# Substitutions in a minibinder against a bacterial carrier domain-containing protein

The target was a carrier domain-containing protein from bacteria.

Target sequence: MLDNHPQILSVVQEVIHQSSGVSLDRITPESTLFDDLAIDSIDMVDILFNLERKYAIELKIGEIEQYSKAEMGNEPFEIDQVITEKGLEVLRRIIPEIDATKLVQGITIHDIIRLITVRSLANMVAVQIDKKNS

Starting minibinder sequence: SKKFRRVERRFDARVVALMRYYFFGVEFDEEEVSDEQFERVLEFFRDLESSDDLTDEEKAYLRRIIKVLKRHKDSPEVRRFAQELYKLMEALQ

In silico complex, binder last:
């Protein structure tokens, strides 16, 4: 996890800075990517693939799907873009960096994406590195 | 332009799908585009960017997409991401 990779957070901050032009002092671990930092879809693509290349992580569908399915089973994660109650329970466990007080019933996938923070992104990278090394 | 708006919407939707994949493990089950298909996608964006009916802001948006795709052209995930853009190109012809 992120605690086992103390430099990932600073690397993520630097990648966000280089891709978006947002100054480093605004890129805090608690900053949301889309709302606080005003990162757009084009910058987001650049950021994600820069991180993938820098850490040599390749997302394999079976590995990520298996993690999600192990938590969800056959229960749907979302219905008509609205996260199910089971989906919310899973999100609280797998992405604890998202403010849990905002994970309210009725929340949509698009709402969740807007809650993703710099720390959330750093933790995702750490998870992928741990999966690659296991 | 109507074509530009369709491109913009499809690109944004594809980024959402990519984030769902990375953060929630929702399948991103697409074949990689070939080198030839990838170059055709880039050419499509360049042709669209040269259109007389786009604003400077719309053209700049397309130039940014081209730049990012070219930067990451060797990534298998970018090649899978581009599959939807290739389908969009075919739909708009």
């Amino acid at each position: 996890m992120l605690d086992n990779h103390p430099q990932i957070l600073s690397v993520v901050q630097e990648v966000i800075h280089q891709s978006s032009g947002v100054s480093l002092d605004r890129i805090t671990p608690e900053s949301t990517l889309f709302d606080d930092l005003a990162i757009d879809s084009i910058d987001m693509v650049d950021i994600l693939f820069n991180l993938e290349r820098k850490y040599a992580i390749e997302l394999k569908i079976g590995e990520i799907e298996q993690y999600s399915k192990a938590e969800m089973g056959n229960e749907p994660f979302e219905i008509d873009q609205v996260i199910t109650e089971k989906g919310l329970e899973v999100l609280r466990r797998i992405i604890p960096e998202i403010d849990a007080t905002k994970l309210v019933q009725g929340i949509t996938i698009h709402d969740i994406i807007r809650l993703i923070t710099v720390r959330s992104l750093a933790n995702m990278v750490a998870v992928q590195i741990d999966k690659k090394n296991s | 332009s109507k074509k530009f708006r369709r491109v913009e919407r499809r690109f944004d939707a594809r980024v959402v799908a990519l984030m769902r994949y990375y953060f929630f493990g929702v399948e991103f089950d697409e074949e990689e585009v070939s080198d030839e298909q990838f170059e055709r996608v880039l050419e499509f964006f360049r042709d669209l960017e040269s259109s007389d009916d786009l604003t400077d802001e719309e053209k700049a948006y397309l130039r940014r997409i081209i730049k990012v795709l070219k930067r990451h052209k060797d990534s298998p995930e970018v090649r899978r991401f581009a599959q939807e853009l290739y389908k969009l190109m075919e739909a708009l012809q």

Every structure and binding outcome described here was computed, not measured.

## Helix 1 and the loop that follows it

The first design combined Val15Tyr and Glu27Lys, and it was predicted to bind about as tightly as the starting binder. In helix 1, Val15 had rested against target Ser41, Met44 and Val45; the larger tyrosine reached target Phe34 but left Val45. In the loop, Lys27 removed a potential repulsion with target Glu65, yet only grazed that residue. The starting binder remained the parent sequence, the best so far and the basis for the next design.

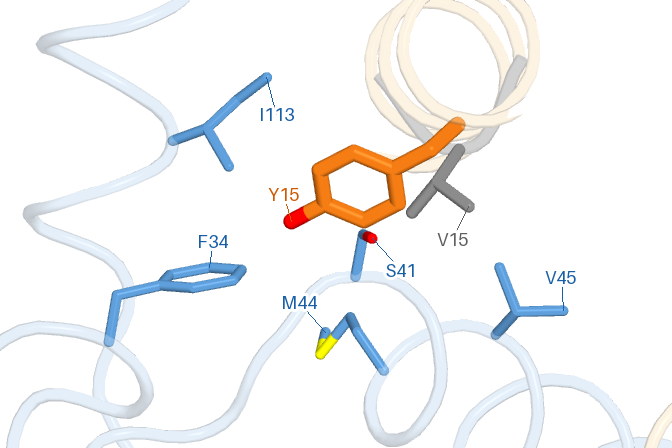
Val15Tyr with target Phe34, Ser41, Met44, Val45 and Ile113; close-ups show the old side chain in gray, the new in orange and target residues in blue. Only one of the repeated predictions is pictured each time, with dashes for its possible hydrogen bonds; the text goes by what most predictions agree on, which may be fewer bonds.

Asp29Ala left predicted binding essentially unchanged. This loop aspartate had only brushed target Ile61, and alanine made no lasting contact, so there was probably little to lose. The substitution was not kept.

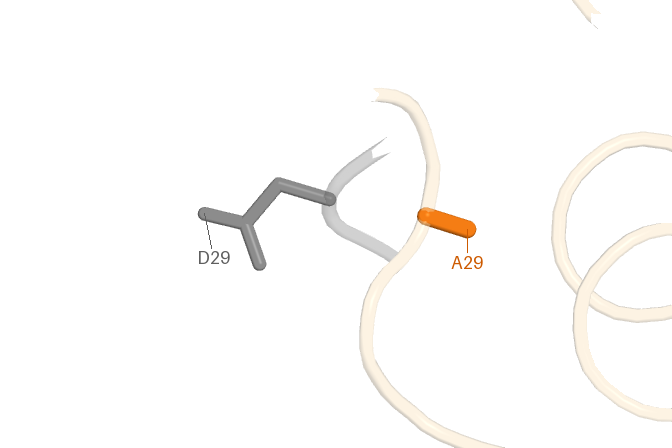
Asp29Ala, with the old binder overlaid on the new pose and no target residue near enough to draw.

With Asp12Leu and Glu27Asn together, the binder was predicted to bind far more weakly, and it could not be placed reliably on the target. In the parent sequence, Asp12 of helix 1 had hydrogen-bonded to target Ser41, which a leucine side chain cannot do. Since position 27 had already accepted lysine, losing that bond was the likelier cause, although neither substitution was tested alone. Both were discarded.

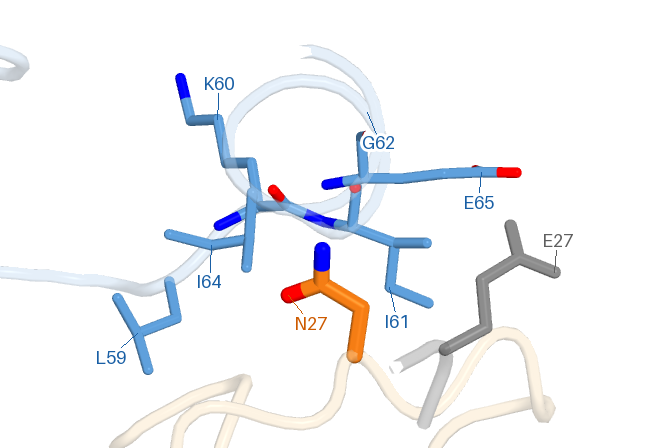
Glu27Asn overlaid on the earlier design's pose, with target Leu59, Lys60, Ile61, Gly62, Ile64 and Glu65.

## Helix 4 and the loop before helix 3

The design carrying Val78Phe was predicted to bind more tightly. From helix 4, valine had touched only target Phe49, whereas phenylalanine lay against both Phe49 and Val45. Binder Val68 lost its own contact with target Val45, but the larger ring probably covered this hydrophobic patch more fully, shielding it from water. This design became the parent sequence.

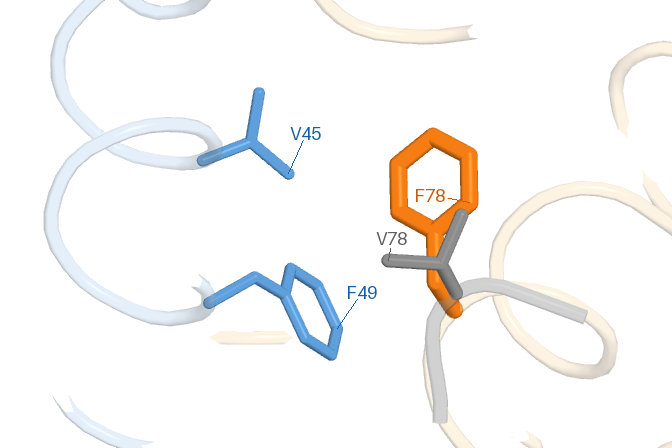
Val78Phe with target Val45 and Phe49.

Thr55Ser made no appreciable difference to predicted binding and was set aside. Neither side chain at this loop position engaged the target consistently, so removing a methyl group had no obvious way to matter.

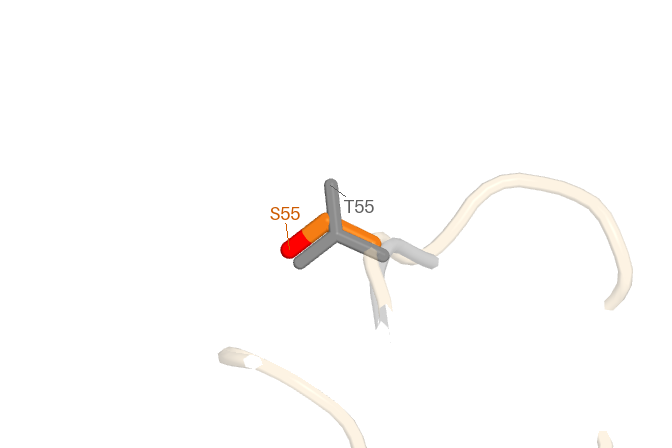
Thr55Ser, with no target residue near enough to draw.

## Hydrophobic contacts and nearby charges

Pairing Phe24Leu with Arg64Tyr gave a design predicted to bind more weakly. Phe24, in helix 1, had nestled among target Phe77, Leu91, Ile95, Ile109 and Ile112; leucine retained only Phe77 and Ile109. In helix 3, Arg64 had formed salt bridges with target Asp40 and Asp43. Tyrosine stayed against target Ile42 and hydrogen-bonded to Asp43 and the Ser19 backbone, but offered no positive charge. An underfilled pocket, the missing salt bridges or both could have accounted for the decline, and the parent sequence was retained.

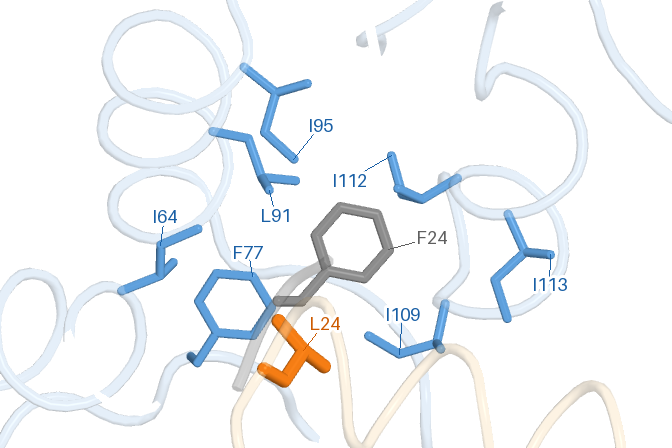
Phe24Leu with target Ile64, Phe77, Leu91, Ile95, Ile109, Ile112 and Ile113.

After Glu77Arg, predicted binding was much the same. The helix 4 glutamate had sat near the negative charges of target Glu52 and Glu58, while arginine formed a salt bridge with Glu52 and gave up contact with target Phe49. The charge match looked better, but exposed salt bridges often add little because water competes for both partners. Glu77 stayed.

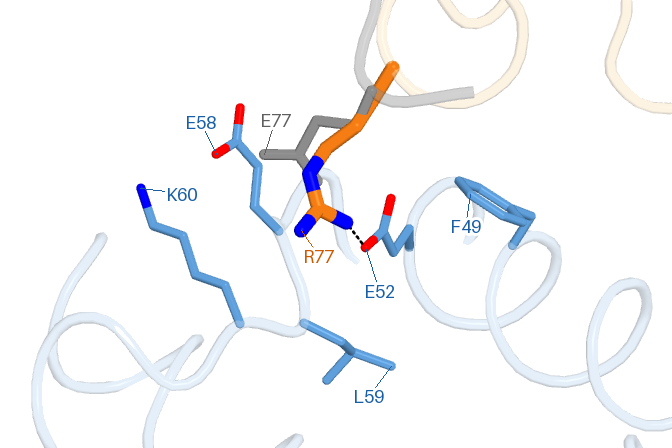
Glu77Arg with target Phe49, Glu52, Glu58, Leu59 and Lys60.

Another charge reversal, Glu30Lys, was predicted to bind neither more tightly nor more weakly. In these models, neither residue at this loop position had a persistent partner on the target. It was not carried forward.

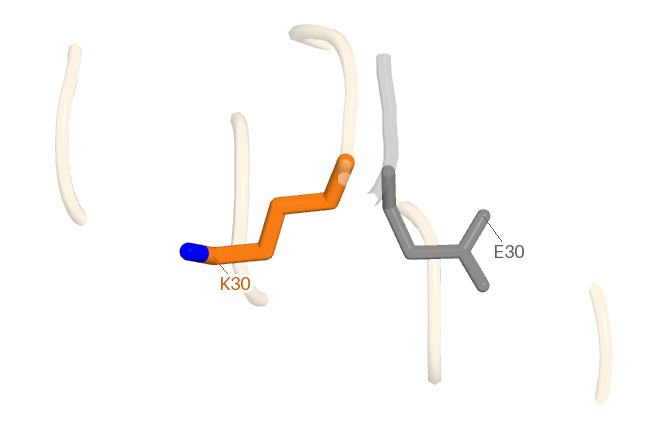
Glu30Lys, with no target residue near enough to draw.

A design with Val26Ile and Ile65Met matched the parent sequence in predicted binding. Isoleucine in the loop touched target Phe77, just as valine had. In helix 3, Met65 largely withdrew from target Ile42, against which Ile65 had rested, while binder Val68 picked up that contact and may have compensated. Neither substitution was adopted.

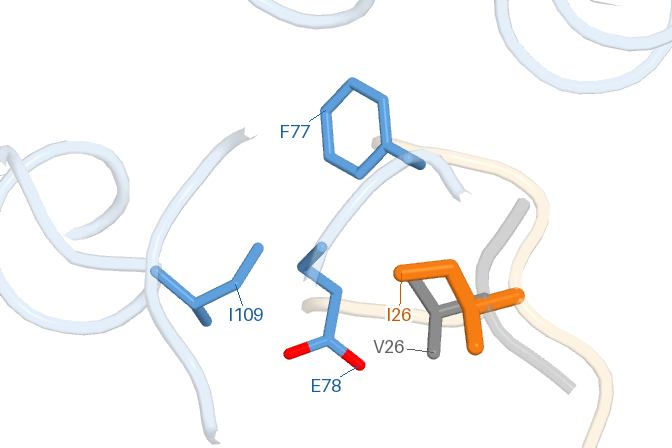
Val26Ile with target Phe77, Glu78 and Ile109.

## Around target Asp46, Phe49 and Leu59

With Phe81Leu, the binder was predicted to bind more weakly. The helix 4 phenylalanine had pressed against target Val45 and Phe49, and leucine maintained neither contact. Hydrophobic character alone was apparently insufficient: this patch seemed to need the reach of the ring, as Val78Phe had also suggested. Phe81 was retained.

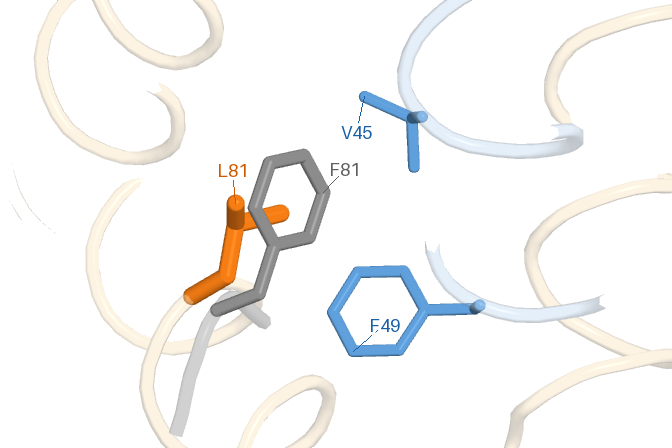
Phe81Leu with target Val45 and Phe49.

Arg71Lys and Glu77Ser together produced no clear shift in predicted binding. In helix 3, lysine preserved the arginine's salt bridge with target Asp46 and made hydrogen bonds to target Asn50 and, through backbone, Arg53. Ser77 replaced the glutamate's contacts with target Phe49 and Glu58 by a hydrogen bond to Glu52. With negative, positive and neutral residues all tolerated, charge at position 77 appeared to count for little. The parent sequence stood.

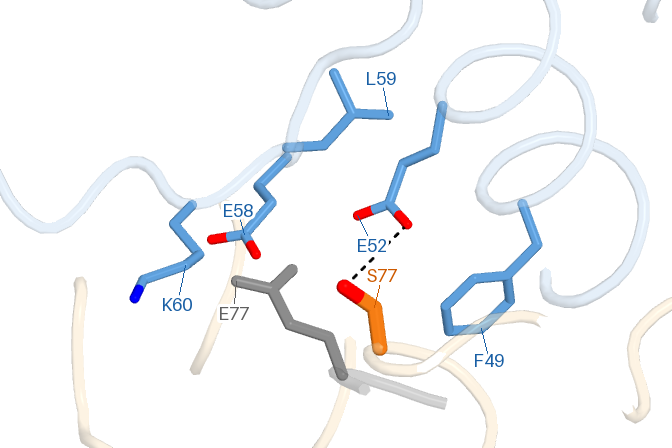
Glu77Ser with target Phe49, Glu52, Glu58, Leu59 and Lys60.

Combining Tyr22Asn with Arg71Lys likewise gave a design predicted to bind about as tightly as the parent sequence. Tyr22, in helix 1, had lain against target Leu48 and Leu59; the smaller asparagine touched Leu59 and Met124 instead. Lys71 again held the salt bridge to target Asp46. The aromatic ring at position 22 seemed dispensable, but the pair offered no gain and was dropped.

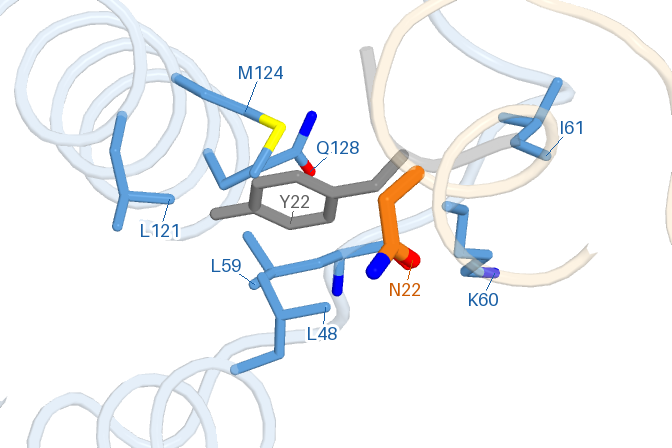
Tyr22Asn with target Leu48, Leu59, Lys60, Ile61, Leu121, Met124 and Gln128.

For Val68His, the prediction was much weaker binding. The helix 3 valine had touched target Asp46, and histidine kept that contact, hydrogen-bonded to Asp46 and reached target Ile42. These added contacts did not explain the result. One possibility was that a bulky polar ring was costly to bury in a space suited to valine. The design was rejected.

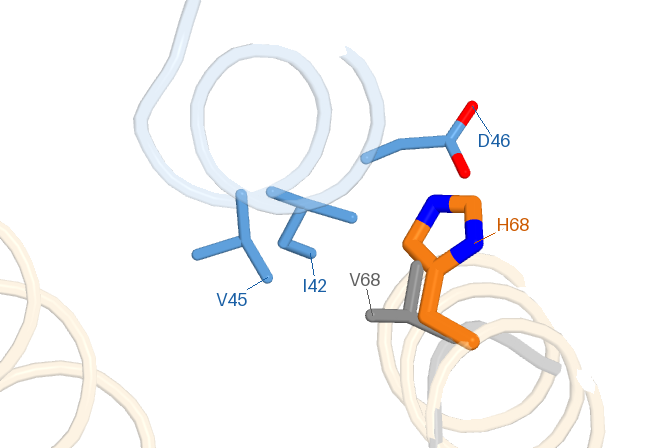
Val68His with target Ile42, Val45 and Asp46.

Predicted binding held roughly level when Tyr22Met was joined with His72Glu. Methionine kept the tyrosine's contacts with target Leu48 and Leu59 and added a hydrogen bond between its backbone and that of target Ile61. In helix 3, His72 had hydrogen-bonded to target Asp46 and Arg53 and touched Phe49 and Asn50. Glutamate stayed against Phe49 and formed a salt bridge with Arg53, perhaps offsetting what was lost. Neither change was kept.

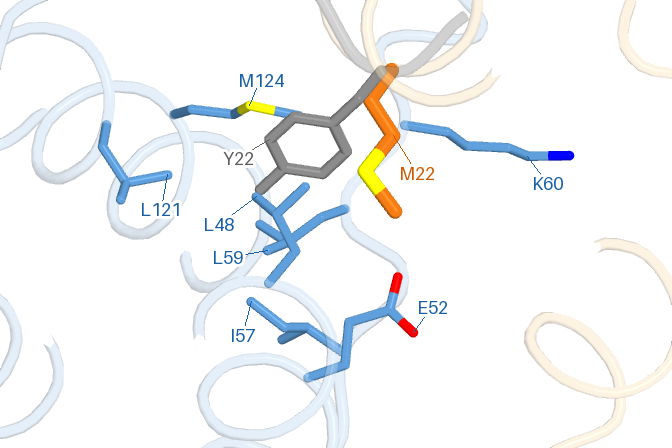
Tyr22Met with target Leu48, Glu52, Ile57, Leu59, Lys60, Leu121 and Met124.

## The target-facing side of helix 1

Val16Glu and Met19Leu together yielded a design predicted to bind more tightly. Val16 had only skimmed target His110 and Ile113, whereas the longer glutamate lay against His110 and hydrogen-bonded to it. Leu19 kept the methionine's contacts with target Phe34, Met44 and Ile113, using a less flexible side chain that may have been cheaper to fix in place. Nearby, binder Arg20 exchanged a salt bridge with target Glu78 for a hydrogen bond to Gln81, and binder Tyr21 gained a hydrogen bond to target Lys60. The benefit could not be assigned to either substitution alone, and both entered the new parent sequence.

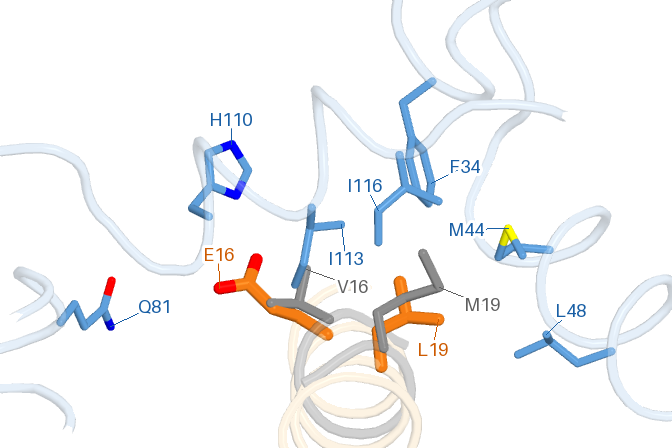
Met19Leu and Val16Glu with target Phe34, Met44, Leu48, Gln81, His110, Ile113 and Ile116.

On this background, Tyr22Gln was predicted to bind about equally well. Tyr22 now lay against target Phe49, Glu52, Leu59 and Lys60, hydrogen-bonding to Glu52 and, backbone to backbone, to Ile61. Glutamine covered less of that surface, but kept those bonds and the Leu59 contact and added a bond to the Leu59 backbone. Tyrosine was retained.

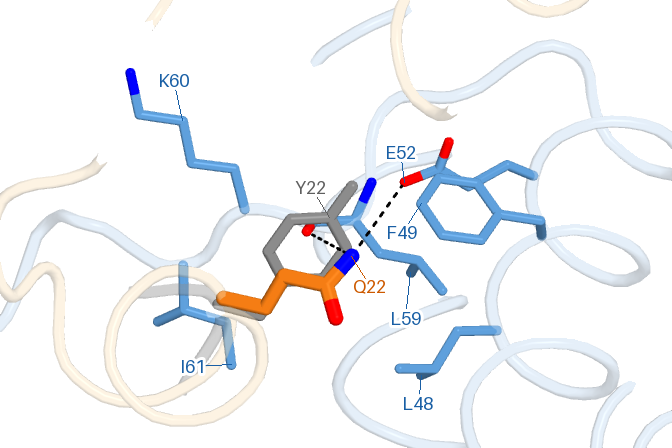
Tyr22Gln with target Leu48, Phe49, Glu52, Leu59, Lys60 and Ile61.

Tyr22Gln with Arg71Lys also came out level with the parent sequence in predicted binding. Gln22 lacked the bond to target Glu52 here, though it still bonded to the backbones of target Leu59 and Ile61. Lys71 maintained the salt bridge with target Asp46 and bonded to Asn50, but sat near the positive charge of target Arg53. Either basic residue seemed adequate at position 71, and the parent sequence was unchanged.

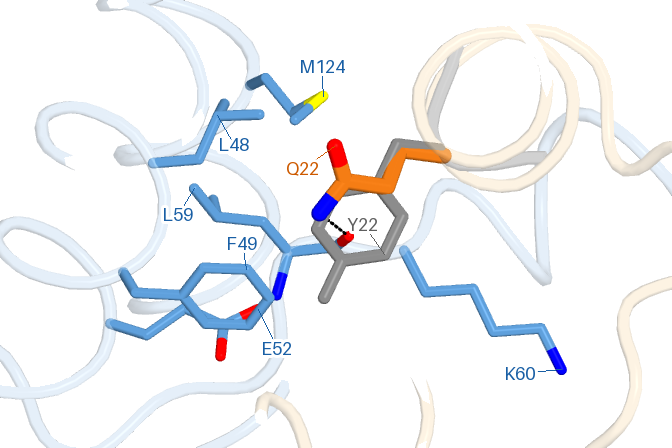
Tyr22Gln, from the design with Arg71Lys, with target Leu48, Phe49, Glu52, Leu59, Lys60 and Met124.

Val15Thr paired with Tyr22Gln brought no real change in predicted binding and was not adopted. Threonine, similar in shape to valine, preserved the contacts with target Ser41 and Val45 and also touched Met44. Gln22 rested against target Leu48 and Leu59 and again bonded to the Leu59 and Ile61 backbones. Every replacement at position 22 had kept contact with Leu59, which may explain why such different side chains were tolerated.

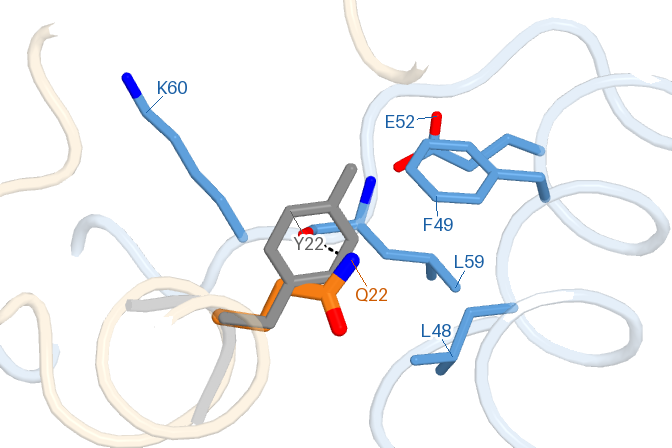
Tyr22Gln, from the design with Val15Thr, with target Leu48, Phe49, Glu52, Leu59 and Lys60.

## The whole interface

The best design overall carried Val16Glu, Met19Leu and Val78Phe. It was predicted to bind more tightly than the starting binder, and its interface was modelled with confidence.

Final minibinder sequence: SKKFRRVERRFDARVEALLRYYFFGVEFDEEEVSDEQFERVLEFFRDLESSDDLTDEEKAYLRRIIKVLKRHKDSPEFRRFAQELYKLMEALQ

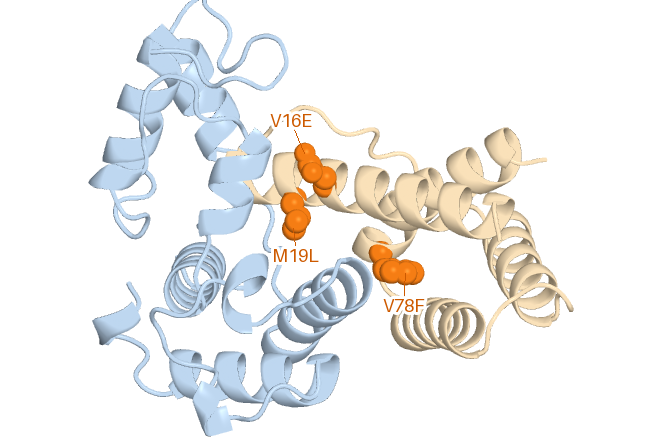
The final complex, with the target in pale blue, the binder in pale orange and side chains that differ from the start as orange spheres.

The predictions favored large aromatic side chains at binder positions 78 and 81, covering target Val45 and Phe49. This was the clearest lesson, since each position was tested alone. They also favored glutamate at 16, facing target His110, together with leucine at 19, against target Phe34, Met44 and Ile113.

Other features were supported only by paired substitutions. The predictions favored keeping binder Phe24 in the hydrophobic pocket around target Phe77, Leu91 and Ile112, binder Arg64 opposite target Asp40 and Asp43, and binder Asp12 as a hydrogen-bond partner for target Ser41. At position 71, either arginine or lysine could pair with target Asp46.

Binder positions 15, 22 and 77 accepted varied side chains with little predicted effect, and the changes at loop positions 29, 30 and 55 offered no gain. The predictions argued against shrinking Phe81 to leucine, against the pairs Phe24Leu with Arg64Tyr and Asp12Leu with Glu27Asn, and strongly against histidine at 68, where the small, nonpolar valine was preferred.